User: What surface does this minibinder cover on its target, an AbiEii/AbiGii toxin family nucleotidyl transferase from Curtobacterium?

Target, possibly a single domain: MPAPEYVMVAIEQQIADKVAAMMERSHGGDGRSSRAKDLVDLALIAQNLPCDAGLLRDALEVQITTRGLDPFVQVDASDSIQRTFATVAKKAPDLRITWQDAVALTNRMVGPVLTGAIAAGRWDPQWGAWR

Starting binder: MEKEITVTIYDEEYKFKLKEIKKKVDKDGEPIYYFDGYLIKEDKNGNERDIKLKFPLYAKIIE

Folding the sequences together gives this model.
Amino acid sequence: MPAPEYVMVAIEQQIADKVAAMMERSHGGDGRSSRAKDLVDLALIAQNLPCDAGLLRDALEVQITTRGLDPFVQVDASDSIQRTFATVAKKAPDLRITWQDAVALTNRMVGPVLTGAIAAGRWDPQWGAWR
Amino acid sequence: MEKEITVTIYDEEYKFKLKEIKKKVDKDGEPIYYFDGYLIKEDKNGNERDIKLKFPLYAKIIE
């Protein structure tokens, strides 16, 4: 029998899943469940791992469609995420930024793909920019 | 169960540490086994650090 193969879930799929989870309308204003871990993860991904613009666009479109999300051109943080981010981020000591900075970094990565300003290219986590 | 793997992402190699084995079933009812992976990165002094960034790595058994 052949040995098992290890297959990593594509980083673009992981980004899209976390963005969609943050943007789901849960419903009840500040009663939304906390997604601060997803924002921490998105900021860490943006700081450490590359991704492809085309694949990210495709993954985001799938998640928006599958979850029935209203269209958006940027990610925002719910009041629940804003209140809990610092506590959750303490468990990721390599991330030394505020929730505002994490949202801004995440949007520097996903915003251009969401608007179509970037259709092709590679996210460079070292520079925090698309190349 | 702590095991290192190397994953190539867009022409660069990244090391991940595997922590947990998880099982799920695909849409055809076939089992898929996967691991949570933590990214290992070297700091400026060459010391390894585990960045707490978990996402699944799948083990797929093909028969």
């Amino acid at each position: 029998m052949p040995a098992p193969e290890y297959v990593m879930v594509a980083i673009e799929q992981q980004i899209a899943d976390k963005v969609a989870a943050m943007m789901e309308r849960s419903h009840g204003g500040d009663g939304r469940s906390s997604r601060a871990k997803d924002l921490v993860d998105l900021a860490l991904i943006a700081q450490n791992l590359p991704c492809d613009a085309g694949l990210l666009r495709d993954a985001l479109e799938v998640q928006i469609t599958t979850r029935g999300l209203d269209p958006f051109v940027q990610v925002d943080a719910s009041d629940s995420i804003q209140r809990t981010f610092a506590t959750v981020a303490k468990k990721a000591p390599d991330l030394r930024i505020t929730w505002q900075d994490a949202v801004a970094l995440t949007n520097r990565m996903v915003g251009p793909v969401l608007t179509g300003a970037i259709a092709a290219g590679r996210w460079d986590p070292q520079w925090g920019a698309w190349r | 169960m702590e095991k290192e793997i190397t994953v190539t992402i867009y022409d660069e190699e990244y090391k991940f540490k595997l922590k947990e084995i998880k099982k799920k079933v695909d849409k055809d009812g076939e089992p898929i086994y996967y691991f949570d992976g933590y990214l290992i990165k070297e700091d400026k002094n060459g010391n390894e650090r585990d960045i707490k960034l978990k996402f699944p790595l799948y083990a797929k058994i093909i028969e």

Reply: It covers a strand near the target's N-terminus, Y6 to V9, a neighboring patch around I45, L49 and P50, and a rim that includes K91 and D94. All structures and binding outcomes here come from computation, and none from experiment.

User: What does K54->L do in the binder's loop?

Reply: It is predicted to strengthen binding greatly. K54 has no stable contact, whereas L54 packs against target K91 and A92 and makes a backbone hydrogen bond to target K37. Leucine probably suits the site because it can lie along a lysine's hydrocarbon stem without bringing another positive charge. The binder also repositions, its T8 pairing with the backbone of target Y6. This variant becomes the current lead.

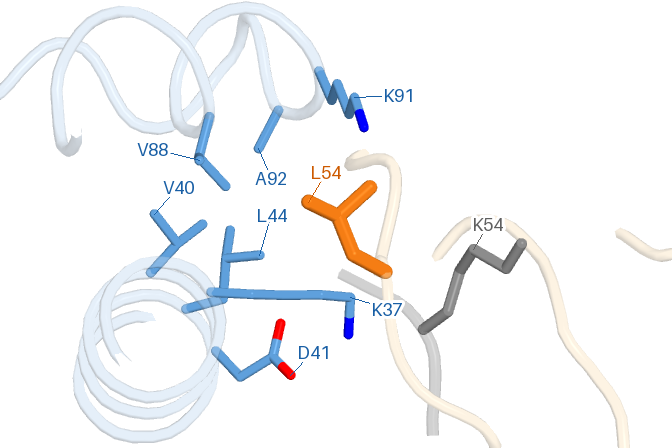
K54->L near target K37, K91 and A92, with the old binder overlaid on the new pose, the old side chain gray, the new one orange and target residues blue. The close-ups each come from a single predicted structure, whose polar contacts are dashed; the description keeps to bonds found in a majority of the models.

User: And K60->E, in the binder's fifth strand?

Reply: That swap is predicted to weaken binding. K60 pairs with the backbone of target V7 and rests against target V9. Glutamate pairs with target M8 instead and gives up that packing, while binder L57 loses M8. Lysine's longer hydrocarbon stem may make the better cover for this strand.

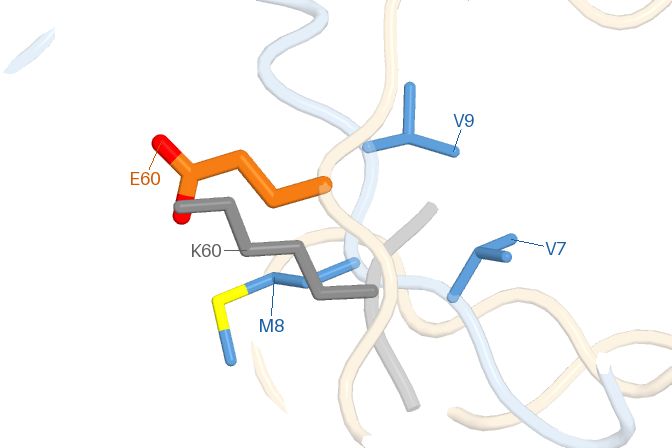
K60->E beside target V7, M8 and V9.

User: What about T6->I, in the first strand?

Reply: Binding is predicted to weaken sharply. Threonine only grazes target Y6, and isoleucine only grazes target E5 and V7, so local contacts explain little. Nearby, binder T8 changes backbone partners from target Y6 to V7 and V9, and binder V7 loses target Y6 and M8.

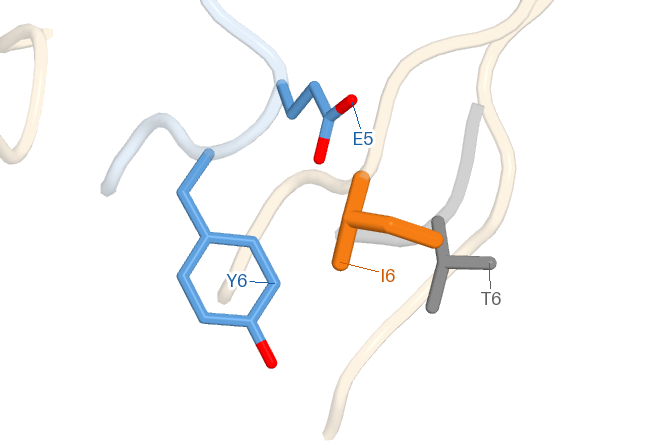
T6->I with target E5 and Y6.

User: How does A59->S fare?

Reply: It too is predicted to weaken binding considerably. Alanine sits against target Y6, but serine merely brushes target P4, E5 and Y6. The binder shifts, and its T8 loses the backbone bond to Y6. A hydroxyl may be unwelcome where a methyl group meets the ring.

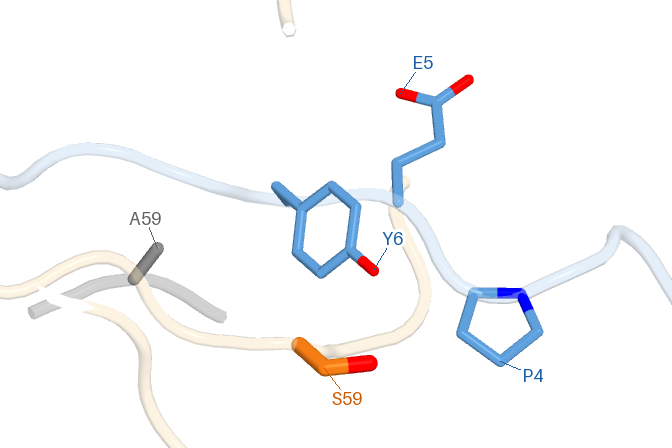
A59->S near target P4, E5 and Y6, with the old binder overlaid on the new pose.

User: Does V7->I change anything?

Reply: Yes, the extra carbon is predicted to weaken binding. Both side chains touch target Y6, V7 and M8. Binder Y10 gains a backbone bond to target R122, but binder L57 loses target M8. Crowding is possible, though the contacts give no clear cause.

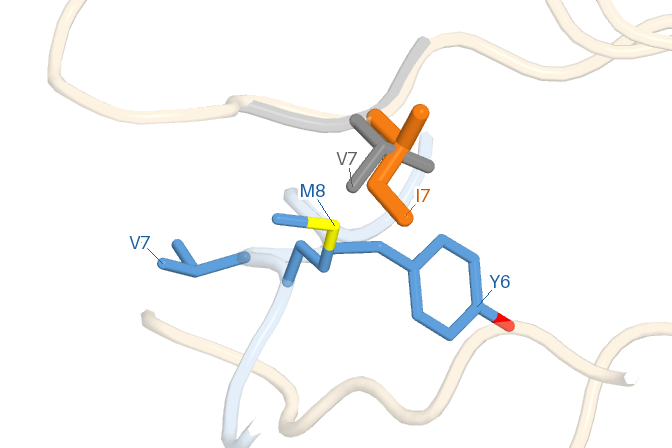
V7->I against target Y6, V7 and M8.

User: What happens with I5->K/E12->D/F55->I?

Reply: Together they are predicted to weaken binding substantially. Binder F55 lies across target D41, L44, I45 and L49, whereas isoleucine touches K37 and D38 and makes a backbone bond to D41. Binder K5 trades packing on target Y6 for a bond to its backbone, and binder D12 gains a salt bridge to target R122. Lost hydrophobic coverage is a plausible cost, but no single swap can be blamed.

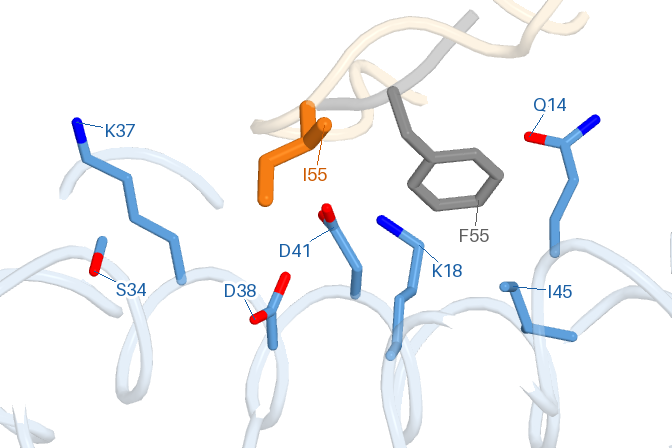
F55->I among target K37, D38, D41 and I45.

User: And I9->L/L39->Q/I51->S?

Reply: This set is predicted to weaken binding severely, and the model cannot place the binder reliably. In the current lead, I9 contacts target M8 and P50, L39 contacts N48, and I51 contacts D94. Reshaping one hydrophobic side chain and making two polar could undermine that packing, but there are no trustworthy new contacts to compare.

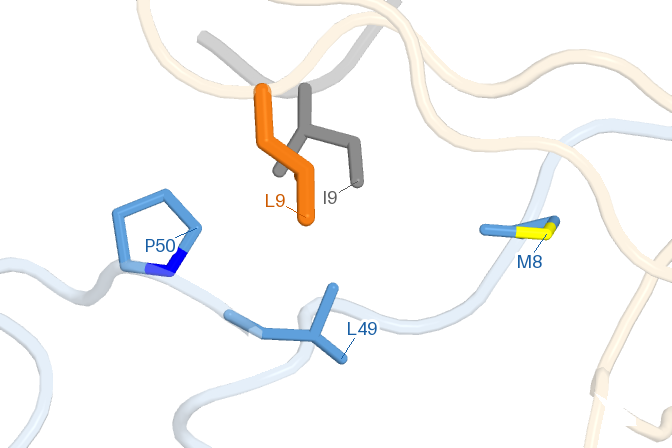
I9->L with target M8, L49 and P50.

User: What comes of V7->A/L57->V/I62->V?

Reply: Predicted binding is essentially unchanged. Binder A7 keeps only target Y6 of its three partners, binder V57 still reaches target M8, and binder V62 preserves the backbone bond to target E5 and the packing on E5 and V7. Smaller nonpolar side chains seem tolerated in this combination. The current lead stays.

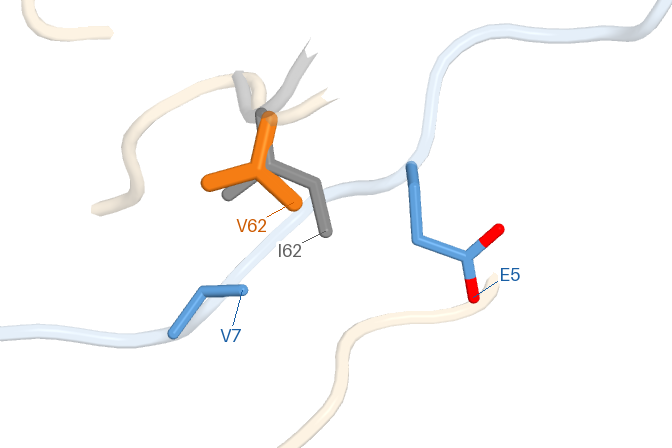
I62->V beside target E5 and V7.

User: How about Y10->S/F35->L/I62->V?

Reply: This combination is predicted to strengthen binding. Binder Y10 touches target P50, C51, D52 and R122 and hydrogen-bonds to E12 and D52. Serine keeps P50 and C51 and makes a backbone bond to R122. Binder L35 grazes target V7, where F35 has no lasting contact, and binder V62 pairs with target Y6 instead of E5. Binder T8 now pairs with target V7 and V9. The realigned strands may fit better, though no swap earns the credit alone. All three carry forward with L54 as the current lead.

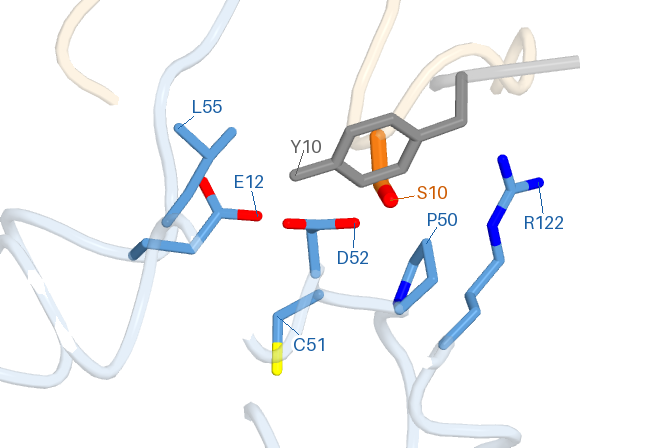
Y10->S near target E12, P50, C51, D52 and R122.

User: What does T6->I do on this background?

Reply: It leaves predicted binding about level. Either residue only skims target V7. The earlier penalty therefore seems to depend on context, perhaps because the strand pairing that changed then is already in place here.

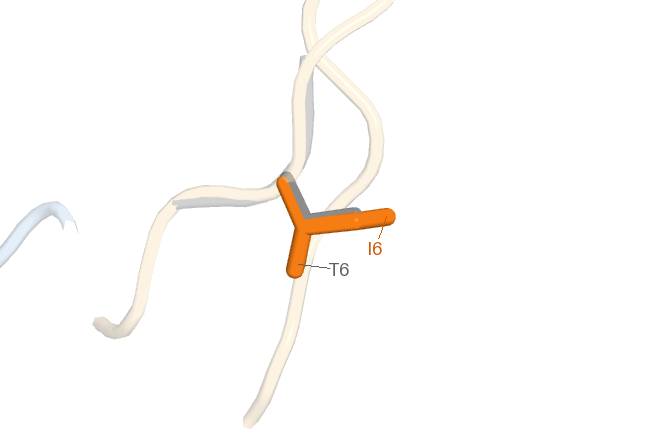
T6->I, with no target residue near enough to draw.

User: And T6->I/E13->K/D50->E?

Reply: The trio is predicted to weaken binding. Binder I6 gains a backbone bond to target Y6, position 13 has no lasting contact either way, and position 50 still just brushes target D94. Binder V7 loses target V7, and binder T8 loses target M8. Since T6->I alone is neutral here, the other swaps or the combination probably matter.

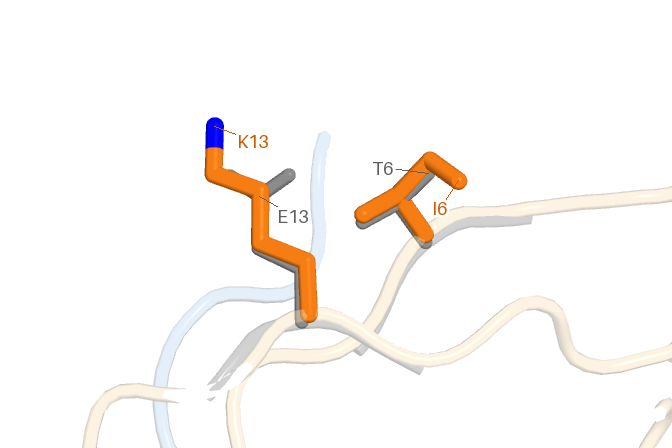
T6->I and E13->K, with no target residue near enough to draw.

User: What follows from I61->K?

Reply: That one swap is predicted to weaken binding markedly. Isoleucine rests on target E5, while lysine moves to Y6 despite its opposite charge to E5. Binder T8 switches its backbone bond from target V7 to Y6 and loses M8. The branched, strand-favoring isoleucine may help hold the alignment.

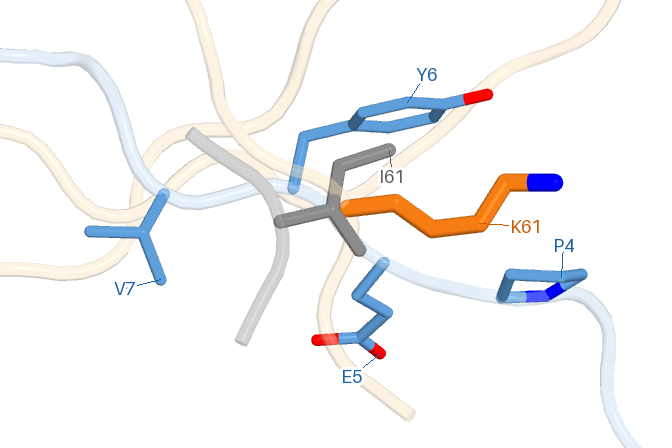
I61->K beside target P4, E5, Y6 and V7.

User: What about Y58->P?

Reply: Proline is predicted to weaken binding greatly. Binder Y58 packs against target Q14 and bonds to it through the backbone. Proline keeps the packing but bonds to target V9 instead, and binder T8 again slips from target V7 to Y6. Proline lacks a backbone NH and restricts the chain, which may distort this strand.

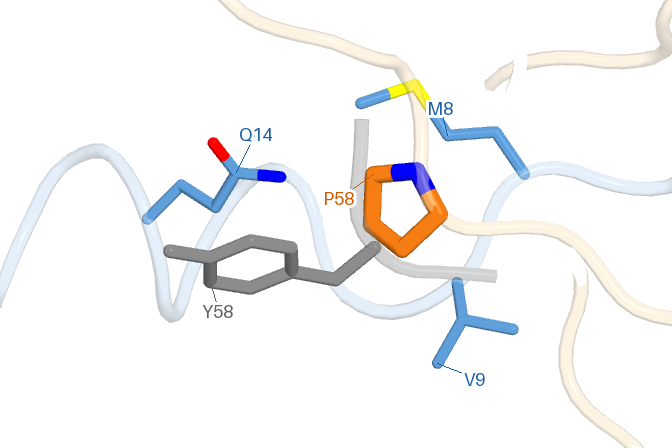
Y58->P with target M8, V9 and Q14.

User: And within I5->V/N47->K/Y58->P?

Reply: Here the variant is predicted to weaken binding, though less than proline alone. Binder P58 again loses the bond to target Q14, but now packs against M8 and V9 as well. Binder V5 reaches target Y6, where I5 has no stable contact, and position 47 stays out of contact. The added packing may partly compensate.

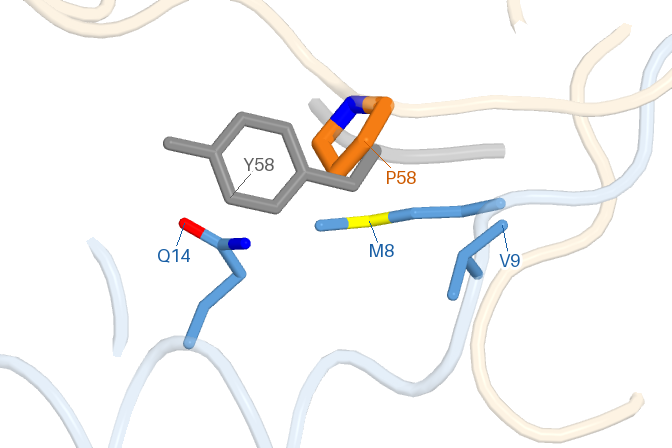
Y58->P in this variant, near target M8, V9 and Q14.

User: How does I5->V/D50->E/K60->Y turn out?

Reply: Binding is predicted to weaken by a wide margin. Binder Y60 keeps lysine's backbone bond to target M8, binder V5 grazes target A3, and position 50 still hardly meets target D94. Binder I61 loses target E5, but other contacts appear, so the size of the drop is unexplained.

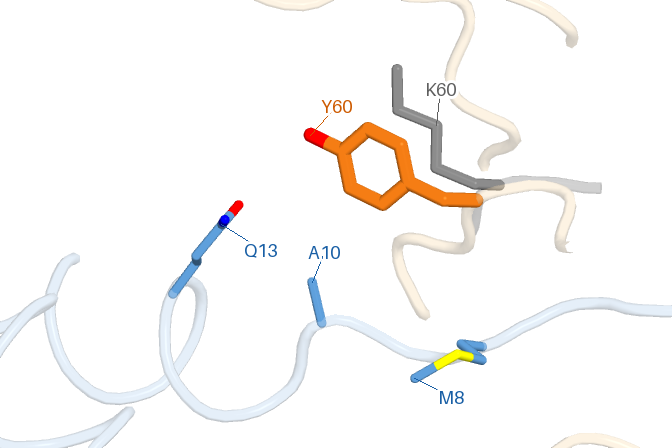
K60->Y near target M8, A10 and Q13.

User: What does L39->H do?

Reply: It is predicted to weaken binding heavily. Leucine packs against target L49, while histidine contacts N48 instead, and binder K41 rearranges its hydrogen bonds around target Q47 and N48. A polar ring is probably a poor replacement for contact between two leucines.

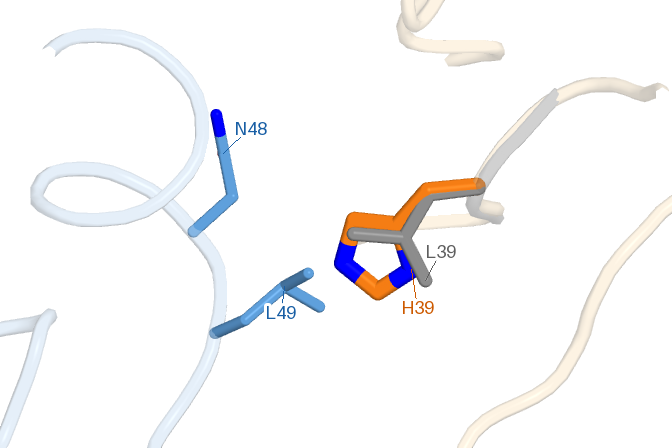
L39->H beside target N48 and L49.

User: Which design comes out best, and what does this target want?

Reply: The best carries Y10->S/F35->L/K54->L/I62->V. It has a confidently modelled interface and is predicted to bind far more strongly than the start.

Final binder: MEKEITVTISDEEYKFKLKEIKKKVDKDGEPIYYLDGYLIKEDKNGNERDIKLLFPLYAKIVE

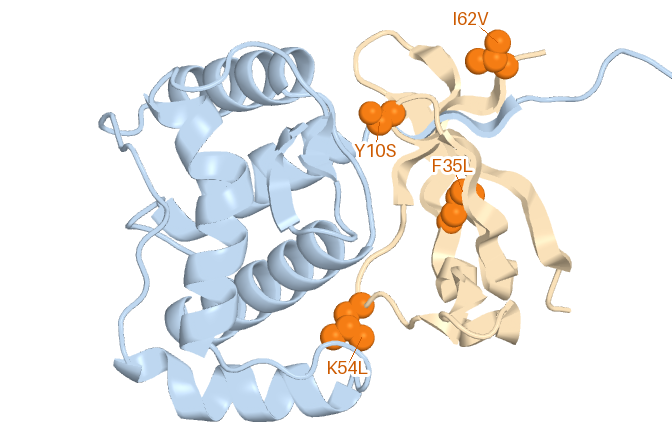
The whole final complex, with the target pale blue, the binder pale orange and side chains that differ from the start as orange spheres.

The predictions favor backbone pairing along target Y6 to V9, supplied by binder T8, K60 and V62. Around it, they prefer valine to isoleucine at binder position 7, alanine at 59, lysine at 60, isoleucine at 61 and tyrosine over proline at 58.

They also favor nonpolar side chains beside that strand: binder L54 against target K91 and A92, and binder L39 against target L49. Binder I9 over target L49 and P50, F55 over I45, and S10 beside P50 and R122 belong to the best design too, though none is tested alone.

The swaps to avoid, by these predictions, put polar or charged groups at binder positions 39, 54, 59 or 61, glutamate at 60, or proline at 58.